A binder for this site faces a mixed chemical problem: a patch of leucine, alanine and accessible backbone, bordered by charged glutamates and arginines. It has to cover the nonpolar part without leaving nearby polar groups buried and unpaired. The target is a HEAT repeat domain-containing protein from Corallococcus, and the binder is a nanobody. All structures and binding changes here are computed, and none is confirmed by measurement.

Target: MLEGLEHIRWDQEVQPSWNTPDEVPQALRALAAATPETGDAVYSRVLYALGNNHAGTYFPVVLAVVPFLGELLREGSATTRIQTLEILIDLIASFDPDPDFEFIGTPTGPQPLKLLLWNHVARLEADVERCLAKAASPEEARPAGEVLSRLREENVR

Starting nanobody: QVQLVESGGGLVQAGGTLKLSCAASGSTSSIELMAWYRQAPGKQRELVASILRSGSTNYADSVKGRFTISKDNAENTLYLRMNSLKPEDTAVYYCKAISYLNREWDIYWGQGTQVTVSS

Here is the predicted structure of the unmutated complex.
Amino acid sequence: MLEGLEHIRWDQEVQPSWNTPDEVPQALRALAAATPETGDAVYSRVLYALGNNHAGTYFPVVLAVVPFLGELLREGSATTRIQTLEILIDLIASFDPDPDFEFIGTPTGPQPLKLLLWNHVARLEADVERCLAKAASPEEARPAGEVLSRLREENVR
Amino acid sequence: QVQLVESGGGLVQAGGTLKLSCAASGSTSSIELMAWYRQAPGKQRELVASILRSGSTNYADSVKGRFTISKDNAENTLYLRMNSLKPEDTAVYYCKAISYLNREWDIYWGQGTQVTVSS
Repeated sequence: MLEGLEHIRWDQEVQPSWNTPDEVPQALRALAAATPETGDAVYSRVLYALGNNHAGTYFPVVLAVVPFLGELLREGSATTRIQTLEILIDLIASFDPDPDFEFIGTPTGPQPLKLLLWNHVARLEADVERCLAKAASPEEARPAGEVLSRLREENVR
Repeated sequence: QVQLVESGGGLVQAGGTLKLSCAASGSTSSIELMAWYRQAPGKQRELVASILRSGSTNYADSVKGRFTISKDNAENTLYLRMNSLKPEDTAVYYCKAISYLNREWDIYWGQGTQVTVSS
């Protein structure tokens, strides 16, 4: 699980200044190993690796991370799935780009980071549907249902 | 409250076909997702196929191309058509429903129906 992390040049991703060079992959591996006892701490660690969790912001590195969040939904434990879904909810519903990165450059010109993130998360819809189908409790069902509900409201941006 | 009753299980030879039914009753308008699970002896329950309110379907890799999930919304009945059955498909098959009502998520299971595939 998460074998592809070593193929990403994390030093070339635009990320928070407080990250060490390997913090993003380390936070993702901690999320993969989350237990009920560590889940809240790992959830916060991932959000701080992606942006300012206190301010509710994210940096462009989030785009490189979303595919790995999808892998965690497919292959993670119940705790990993719950915390990954909570991270996705914050990113698409409550968080905004860091003010310096509201727009980022692409081959076709500047694009809103928020729209790019939404499109990346929308590609996870099937994985989130499987999480809902797998839910053994309301605690597992709720975050999956909320992501699906948000994705169906796509015109909110 | 949702109640689920499965039917249509039985004994079939390898390569055969079965169609399972799951009749839903009660607060069926609150159902967001229905699914088929199966449990072989000594194993954990596993997801076989699911269908959302929207009609979007998902299948386990082991059954893709052989099984078809469908729902009759007028009759509130979930189906699983199983083609090209193999001995490893032998299990108790369970219907599951997930509902969202009054800001609460609830999960309901049927009693299960036995499918036995002889070689």

Numbering runs sequentially along each chain, without an antibody scheme. Every residue mentioned from 125 upward is the target's, and all lower numbers are the binder's. Each step mutates the working design, the best so far.

## Step 1: L52T and N58Q

L52T and N58Q, both in the CDR2 loop, make predicted binding much stronger. T52 rests against target E129 as leucine did. N58 touched and hydrogen-bonded only R130; Q58 keeps that and adds hydrogen bonds to E129 and the backbone of A126. Glutamine's longer reach may explain the gain, though threonine could contribute too. Both mutations are kept.

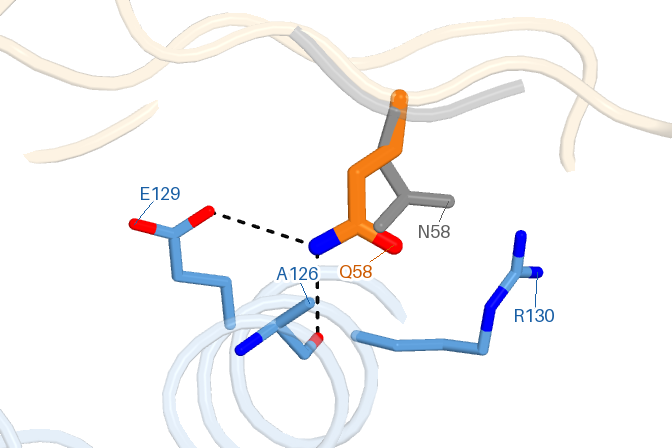
N58Q beside target A126, E129 and R130, with the old side chain gray, the new one orange and target residues blue. Each close-up shows one of several predicted models, with close polar atoms joined by dashes; the text follows the consensus of the predictions, so the two can differ.

## Step 2: E32Q and S56R

With E32Q in CDR1 and S56R in CDR2, predicted binding is much weaker. Position 32 has no lasting contact either way. R56 trades serine's hydrogen bond to E129 for salt bridges to E125 and E129, which may not repay the cost of immobilizing and desolvating arginine. The pair is dropped.

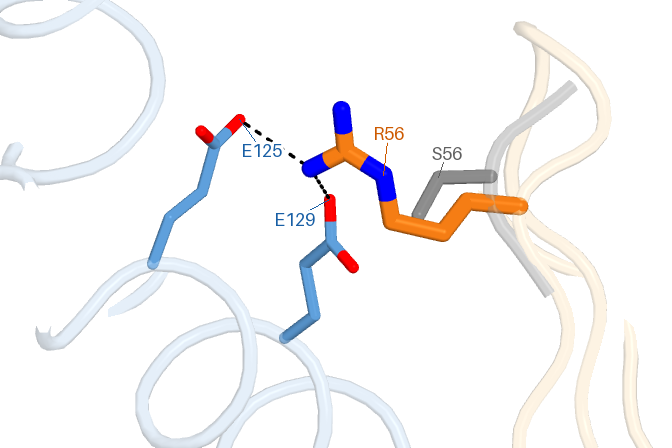
S56R with target E125 and E129.

## Step 3: Q58E and I98M

Q58E and the CDR3 mutation I98M leave predicted binding far weaker, and neither stays. The variant cannot be placed reliably, so its contacts are unknown. Glutamate would put a negative charge where Q58 hydrogen-bonds acidic E129, while methionine may disturb I98's fit against L132.

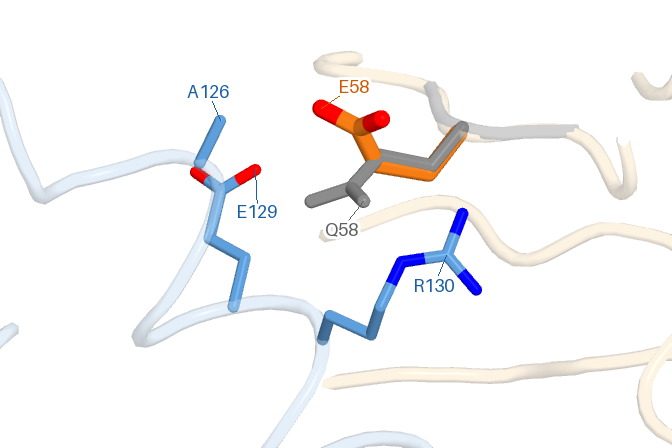
Q58E overlaid on the earlier pose, near target A126, E129 and R130.

## Step 4: R53N and S54I

Predicted binding is stronger with R53N and S54I in CDR2. Neither old residue held a steady contact, but I54 now lies against target R152 and N53 grazes it. Isoleucine can cover arginine's hydrocarbon stem, and removing R53 may ease charge repulsion. Both join the working design.

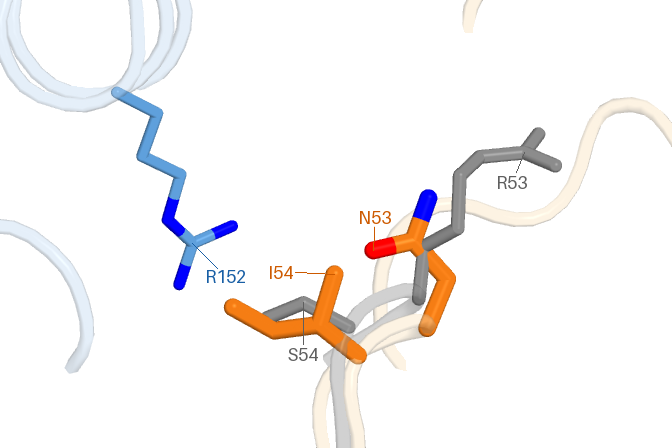
S54I and R53N beside target R152.

## Step 5: L33M and I107S

L33M in CDR1 and I107S in CDR3 give much weaker predicted binding and are discarded. No dependable complex emerges. In the working design, L33 covers L132 and A133, and I107 lies along the A135–S137 loop. Serine probably gives up nonpolar contact, and flexible methionine may fit less snugly.

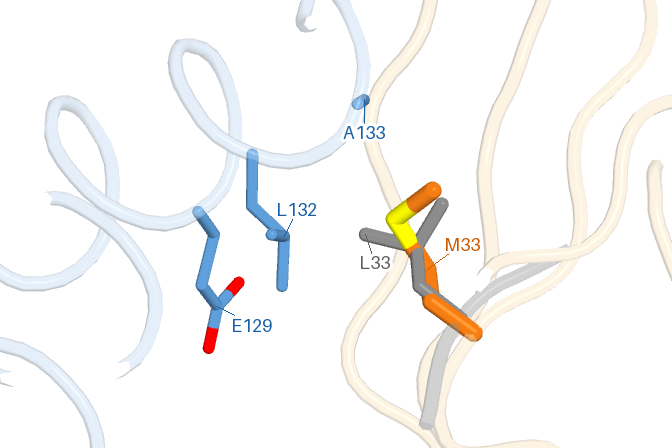
L33M on the earlier pose, with target E129, L132 and A133.

## Step 6: W105Y and I107A

After W105Y and I107A in CDR3, predicted binding is far weaker. W105 spans target L132, A141, R142 and G145, near I107's loop contacts. Shrinking both plausibly uncovers this surface, although the new arrangement is uncertain. The working design stands.

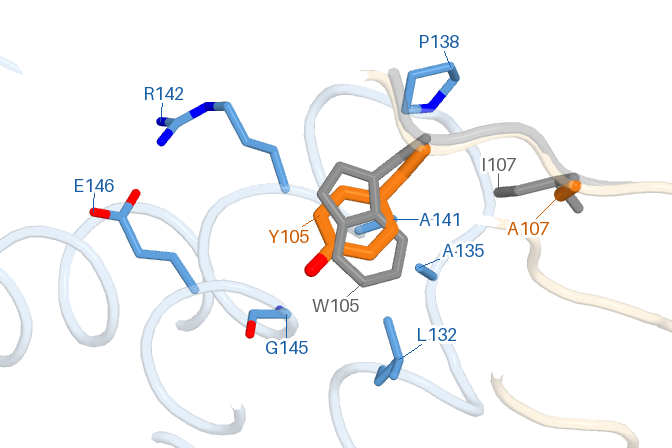
W105Y and I107A on the earlier pose, with target residues including L132, A135, A141 and R142.

## Step 7: I54V and Y100N

I54V in CDR2 and Y100N in CDR3 yield stronger predicted binding, and both carry forward. Valine only brushes R152, where isoleucine packed, and position 100 has no steady partner before or after. W105 also loses its contact with L132. These contacts do not explain the gain.

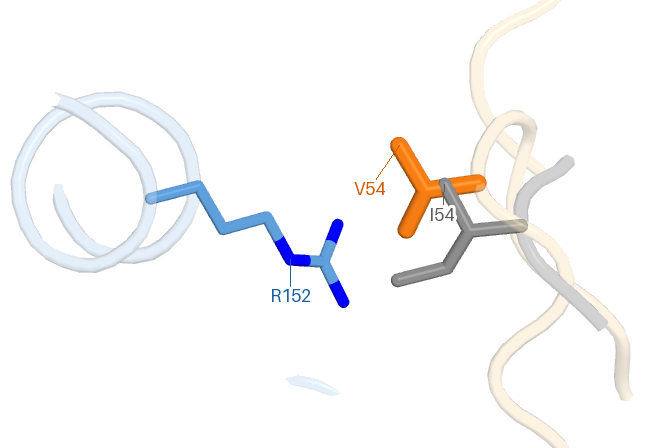
I54V next to target R152.

## Step 8: L33K and V54I

Combining L33K with V54I makes predicted binding much weaker, so neither is kept. The variant's position is unresolved, but lysine would bring a charge onto nonpolar L132 and A133, a likely penalty. V54I also reverses part of the previous step, beside R152.

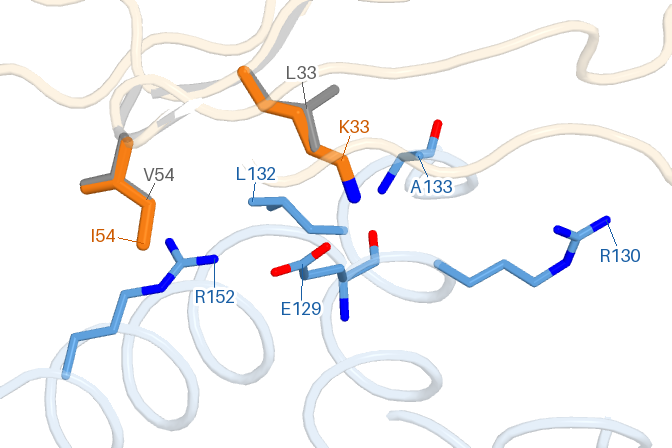
L33K and V54I on the earlier pose, with target residues including L132, A133 and R152.

## Step 9: L33F and W105S

L33F with W105S is predicted to bind far more weakly and is set aside. Without a trustworthy structure, the reasons are conjecture. Phenylalanine may crowd L132 and A133, and serine is probably too small to replace tryptophan across P138, A141, R142 and G145.

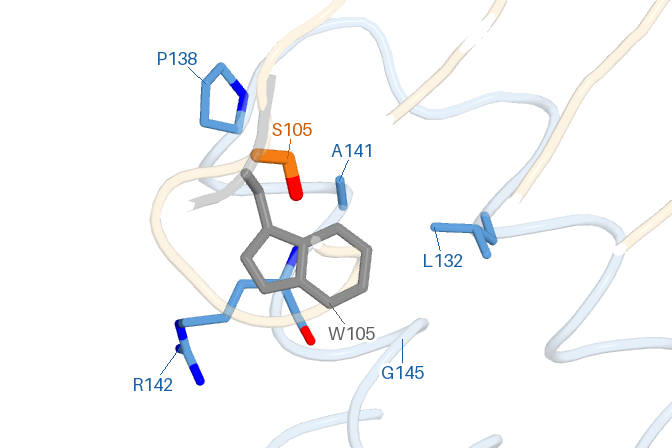
W105S on the earlier pose, facing target L132, P138, A141, R142 and G145.

## Step 10: S56M and Y59F

The CDR2 pair S56M and Y59F produces much weaker predicted binding and is dropped. M56 touches E129 but loses serine's hydrogen bond, while either ring at 59 only skims R130. Together with step 2, this suggests that E129 prefers a small hydroxyl partner to a long side chain.

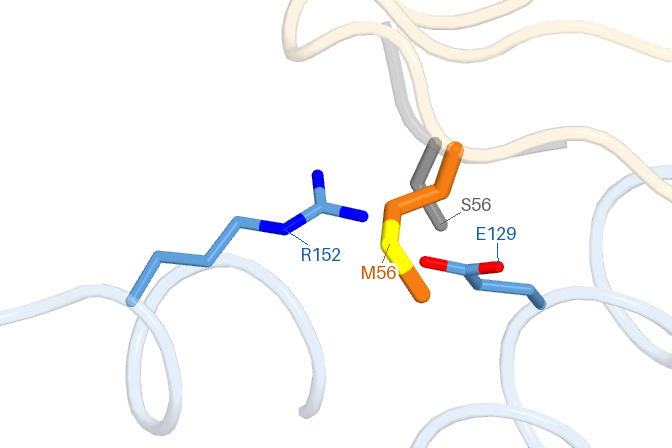
S56M with target E129 and R152.

## Step 11: L33F and T52I

Predicted binding is far weaker when L33F accompanies T52I, and neither stays. The new contacts are uncertain. The ring may again be too bulky for L132 and A133, and isoleucine removes a hydroxyl beside charged E129.

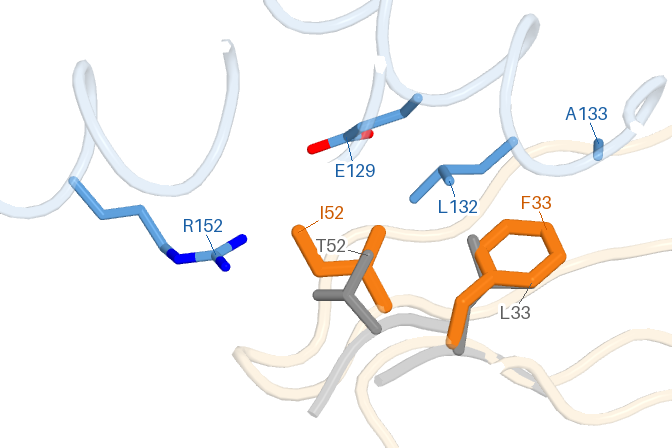
L33F and T52I near target E129, L132, A133 and R152.

## Step 12: V54I and I98F

V54I and I98F lead to much weaker predicted binding, leaving the working design unchanged. The model settles on no clear arrangement. An earlier working design accommodated I54 against R152, so suspicion falls on the rigid ring replacing I98 against L132, though its effect is not isolated.

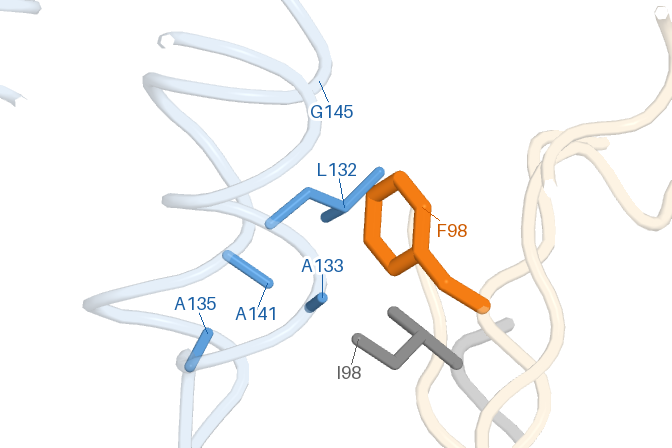
I98F among target L132, A133, A135, A141 and G145.

## Step 13: T52N and V54Y

With T52N and V54Y, predicted binding becomes far weaker, and both are discarded. Asparagine may lose threonine's fit against E129, and tyrosine may be too large where valine grazes R152. No reliable complex is available to check either idea.

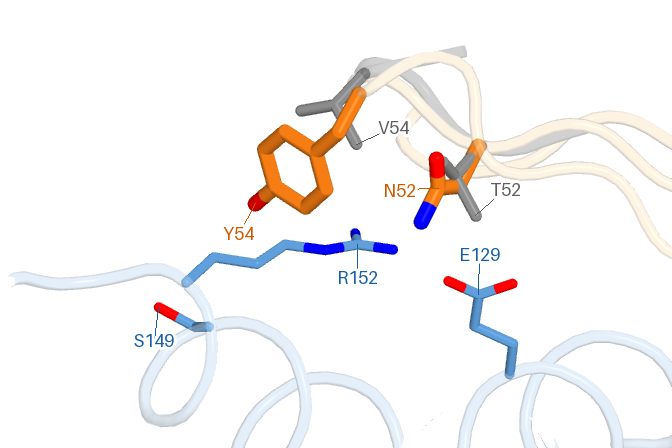
V54Y and T52N on the earlier pose, with target E129, S149 and R152.

## Step 14: S56N and I107W

S56N plus I107W makes predicted binding much weaker, so the pair is dropped. The resulting geometry is doubtful. Asparagine can donate a hydrogen bond but may miss serine's alignment with E129, and tryptophan may crowd the A135–S137 loop.

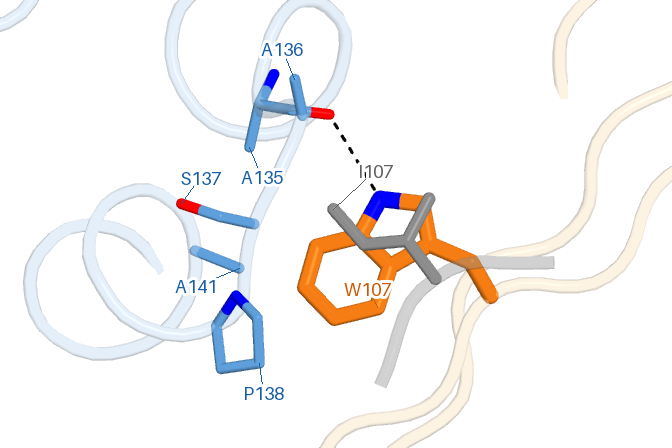
I107W beside target A135, A136, S137, P138 and A141.

## Step 15: L33F and N53P

Far weaker predicted binding follows L33F and N53P, and neither is retained. The binder's placement is unclear. Proline could distort CDR2 where N53 brushes R152. However, every pairing with L33F has fared poorly, which suggests that L132 and A133 suit leucine better.

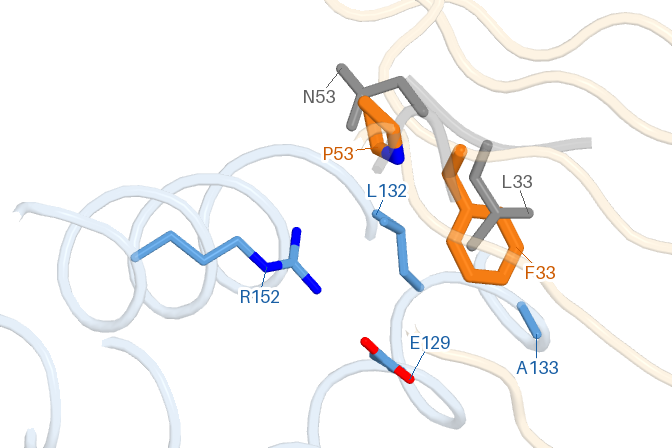
L33F and N53P with target E129, L132, A133 and R152.

## Step 16: Q58H and K96F

Q58H in CDR2 and K96F in CDR3 give much weaker predicted binding and are set aside. The new contacts cannot be read reliably. K96 hydrogen-bonds the backbone of A133 and A135, which phenylalanine's side chain cannot do. Histidine may also fail to mimic Q58, which by now rests on A126 and hydrogen-bonds E129.

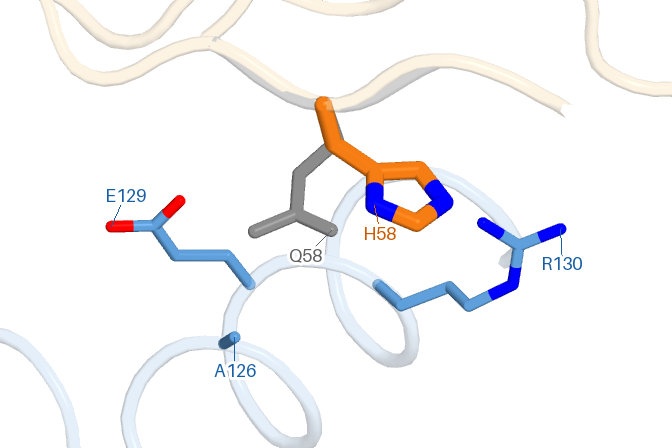
Q58H on the earlier pose, beside target A126, E129 and R130.

## Step 17: T52H and W105M

T52H and W105M leave predicted binding about the same. H52 still touches E129 and adds a hydrogen bond to R152, while M105 keeps P138, A141 and R142 but loses G145. Elsewhere, binder E32 gains contact with L132, and Q58 loses its bond to E129. Gains and losses may cancel, and the working design stays as it is.

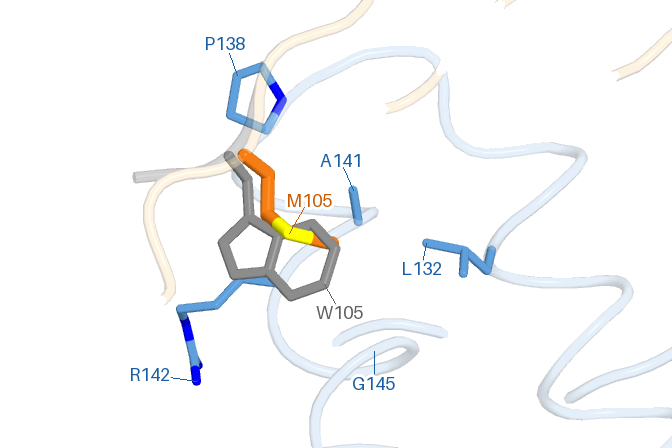
W105M against target L132, P138, A141, R142 and G145.

## Step 18: L33S and S56N

Predicted binding is much weaker with L33S and S56N, so neither is kept. No convincing complex is found. A small polar residue at 33 would probably leave L132 and A133 poorly covered, and asparagine may disrupt S56's bond to E129.

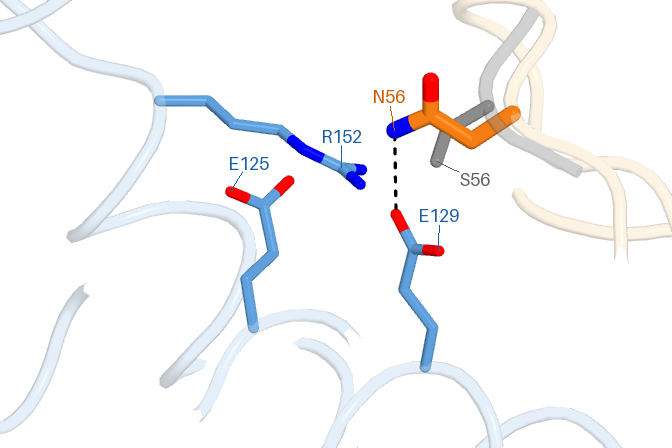
S56N near target E125, E129 and R152.

## What this target wants

The best design is the one from step 7, with predicted binding much stronger than at the start. Its net mutations are L52T, R53N, S54V, N58Q and Y100N.

Final nanobody: QVQLVESGGGLVQAGGTLKLSCAASGSTSSIELMAWYRQAPGKQRELVASITNVGSTQYADSVKGRFTISKDNAENTLYLRMNSLKPEDTAVYYCKAISNLNREWDIYWGQGTQVTVSS

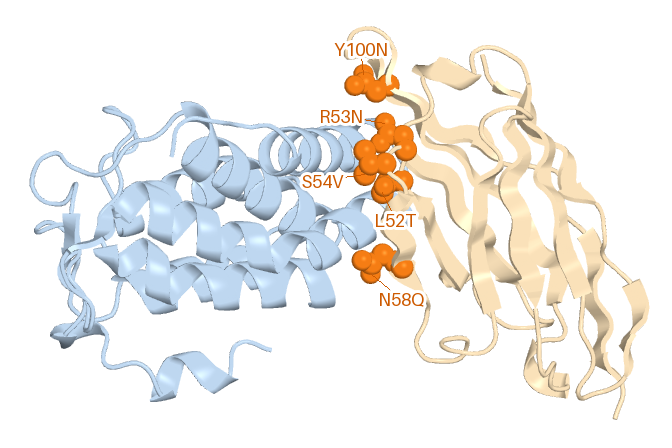
The final complex, with the target pale blue, the binder pale orange and side chains that differ from the start as orange spheres.

The predictions favor a closely fitted nonpolar center. Binder L33, I98 and framework L47 cover the target's L132–A133 patch, and I107 follows the A135–S137 loop. Position 105 suits a sizable hydrophobic side chain over P138, A141 and R142: tryptophan, or methionine when paired with H52. Framework Y37 and CDR3's K96 supply hydrogen bonds to the target's backbone.

At the charged edge, they favor neutral polar residues around target E129, with T52 packing against it and S56 and Q58 donating hydrogen bonds. Near R152, the favored combination is asparagine at 53 and a modest branched residue at 54.

Because mutations came in pairs, single-position preferences remain inferences. With that caution, the predictions argue against replacing L33, I98 or I107, lengthening S56, putting an acid at 58, or removing the donor at 96. Even new salt bridges can accompany weaker predicted binding, so added contacts alone are a poor guide.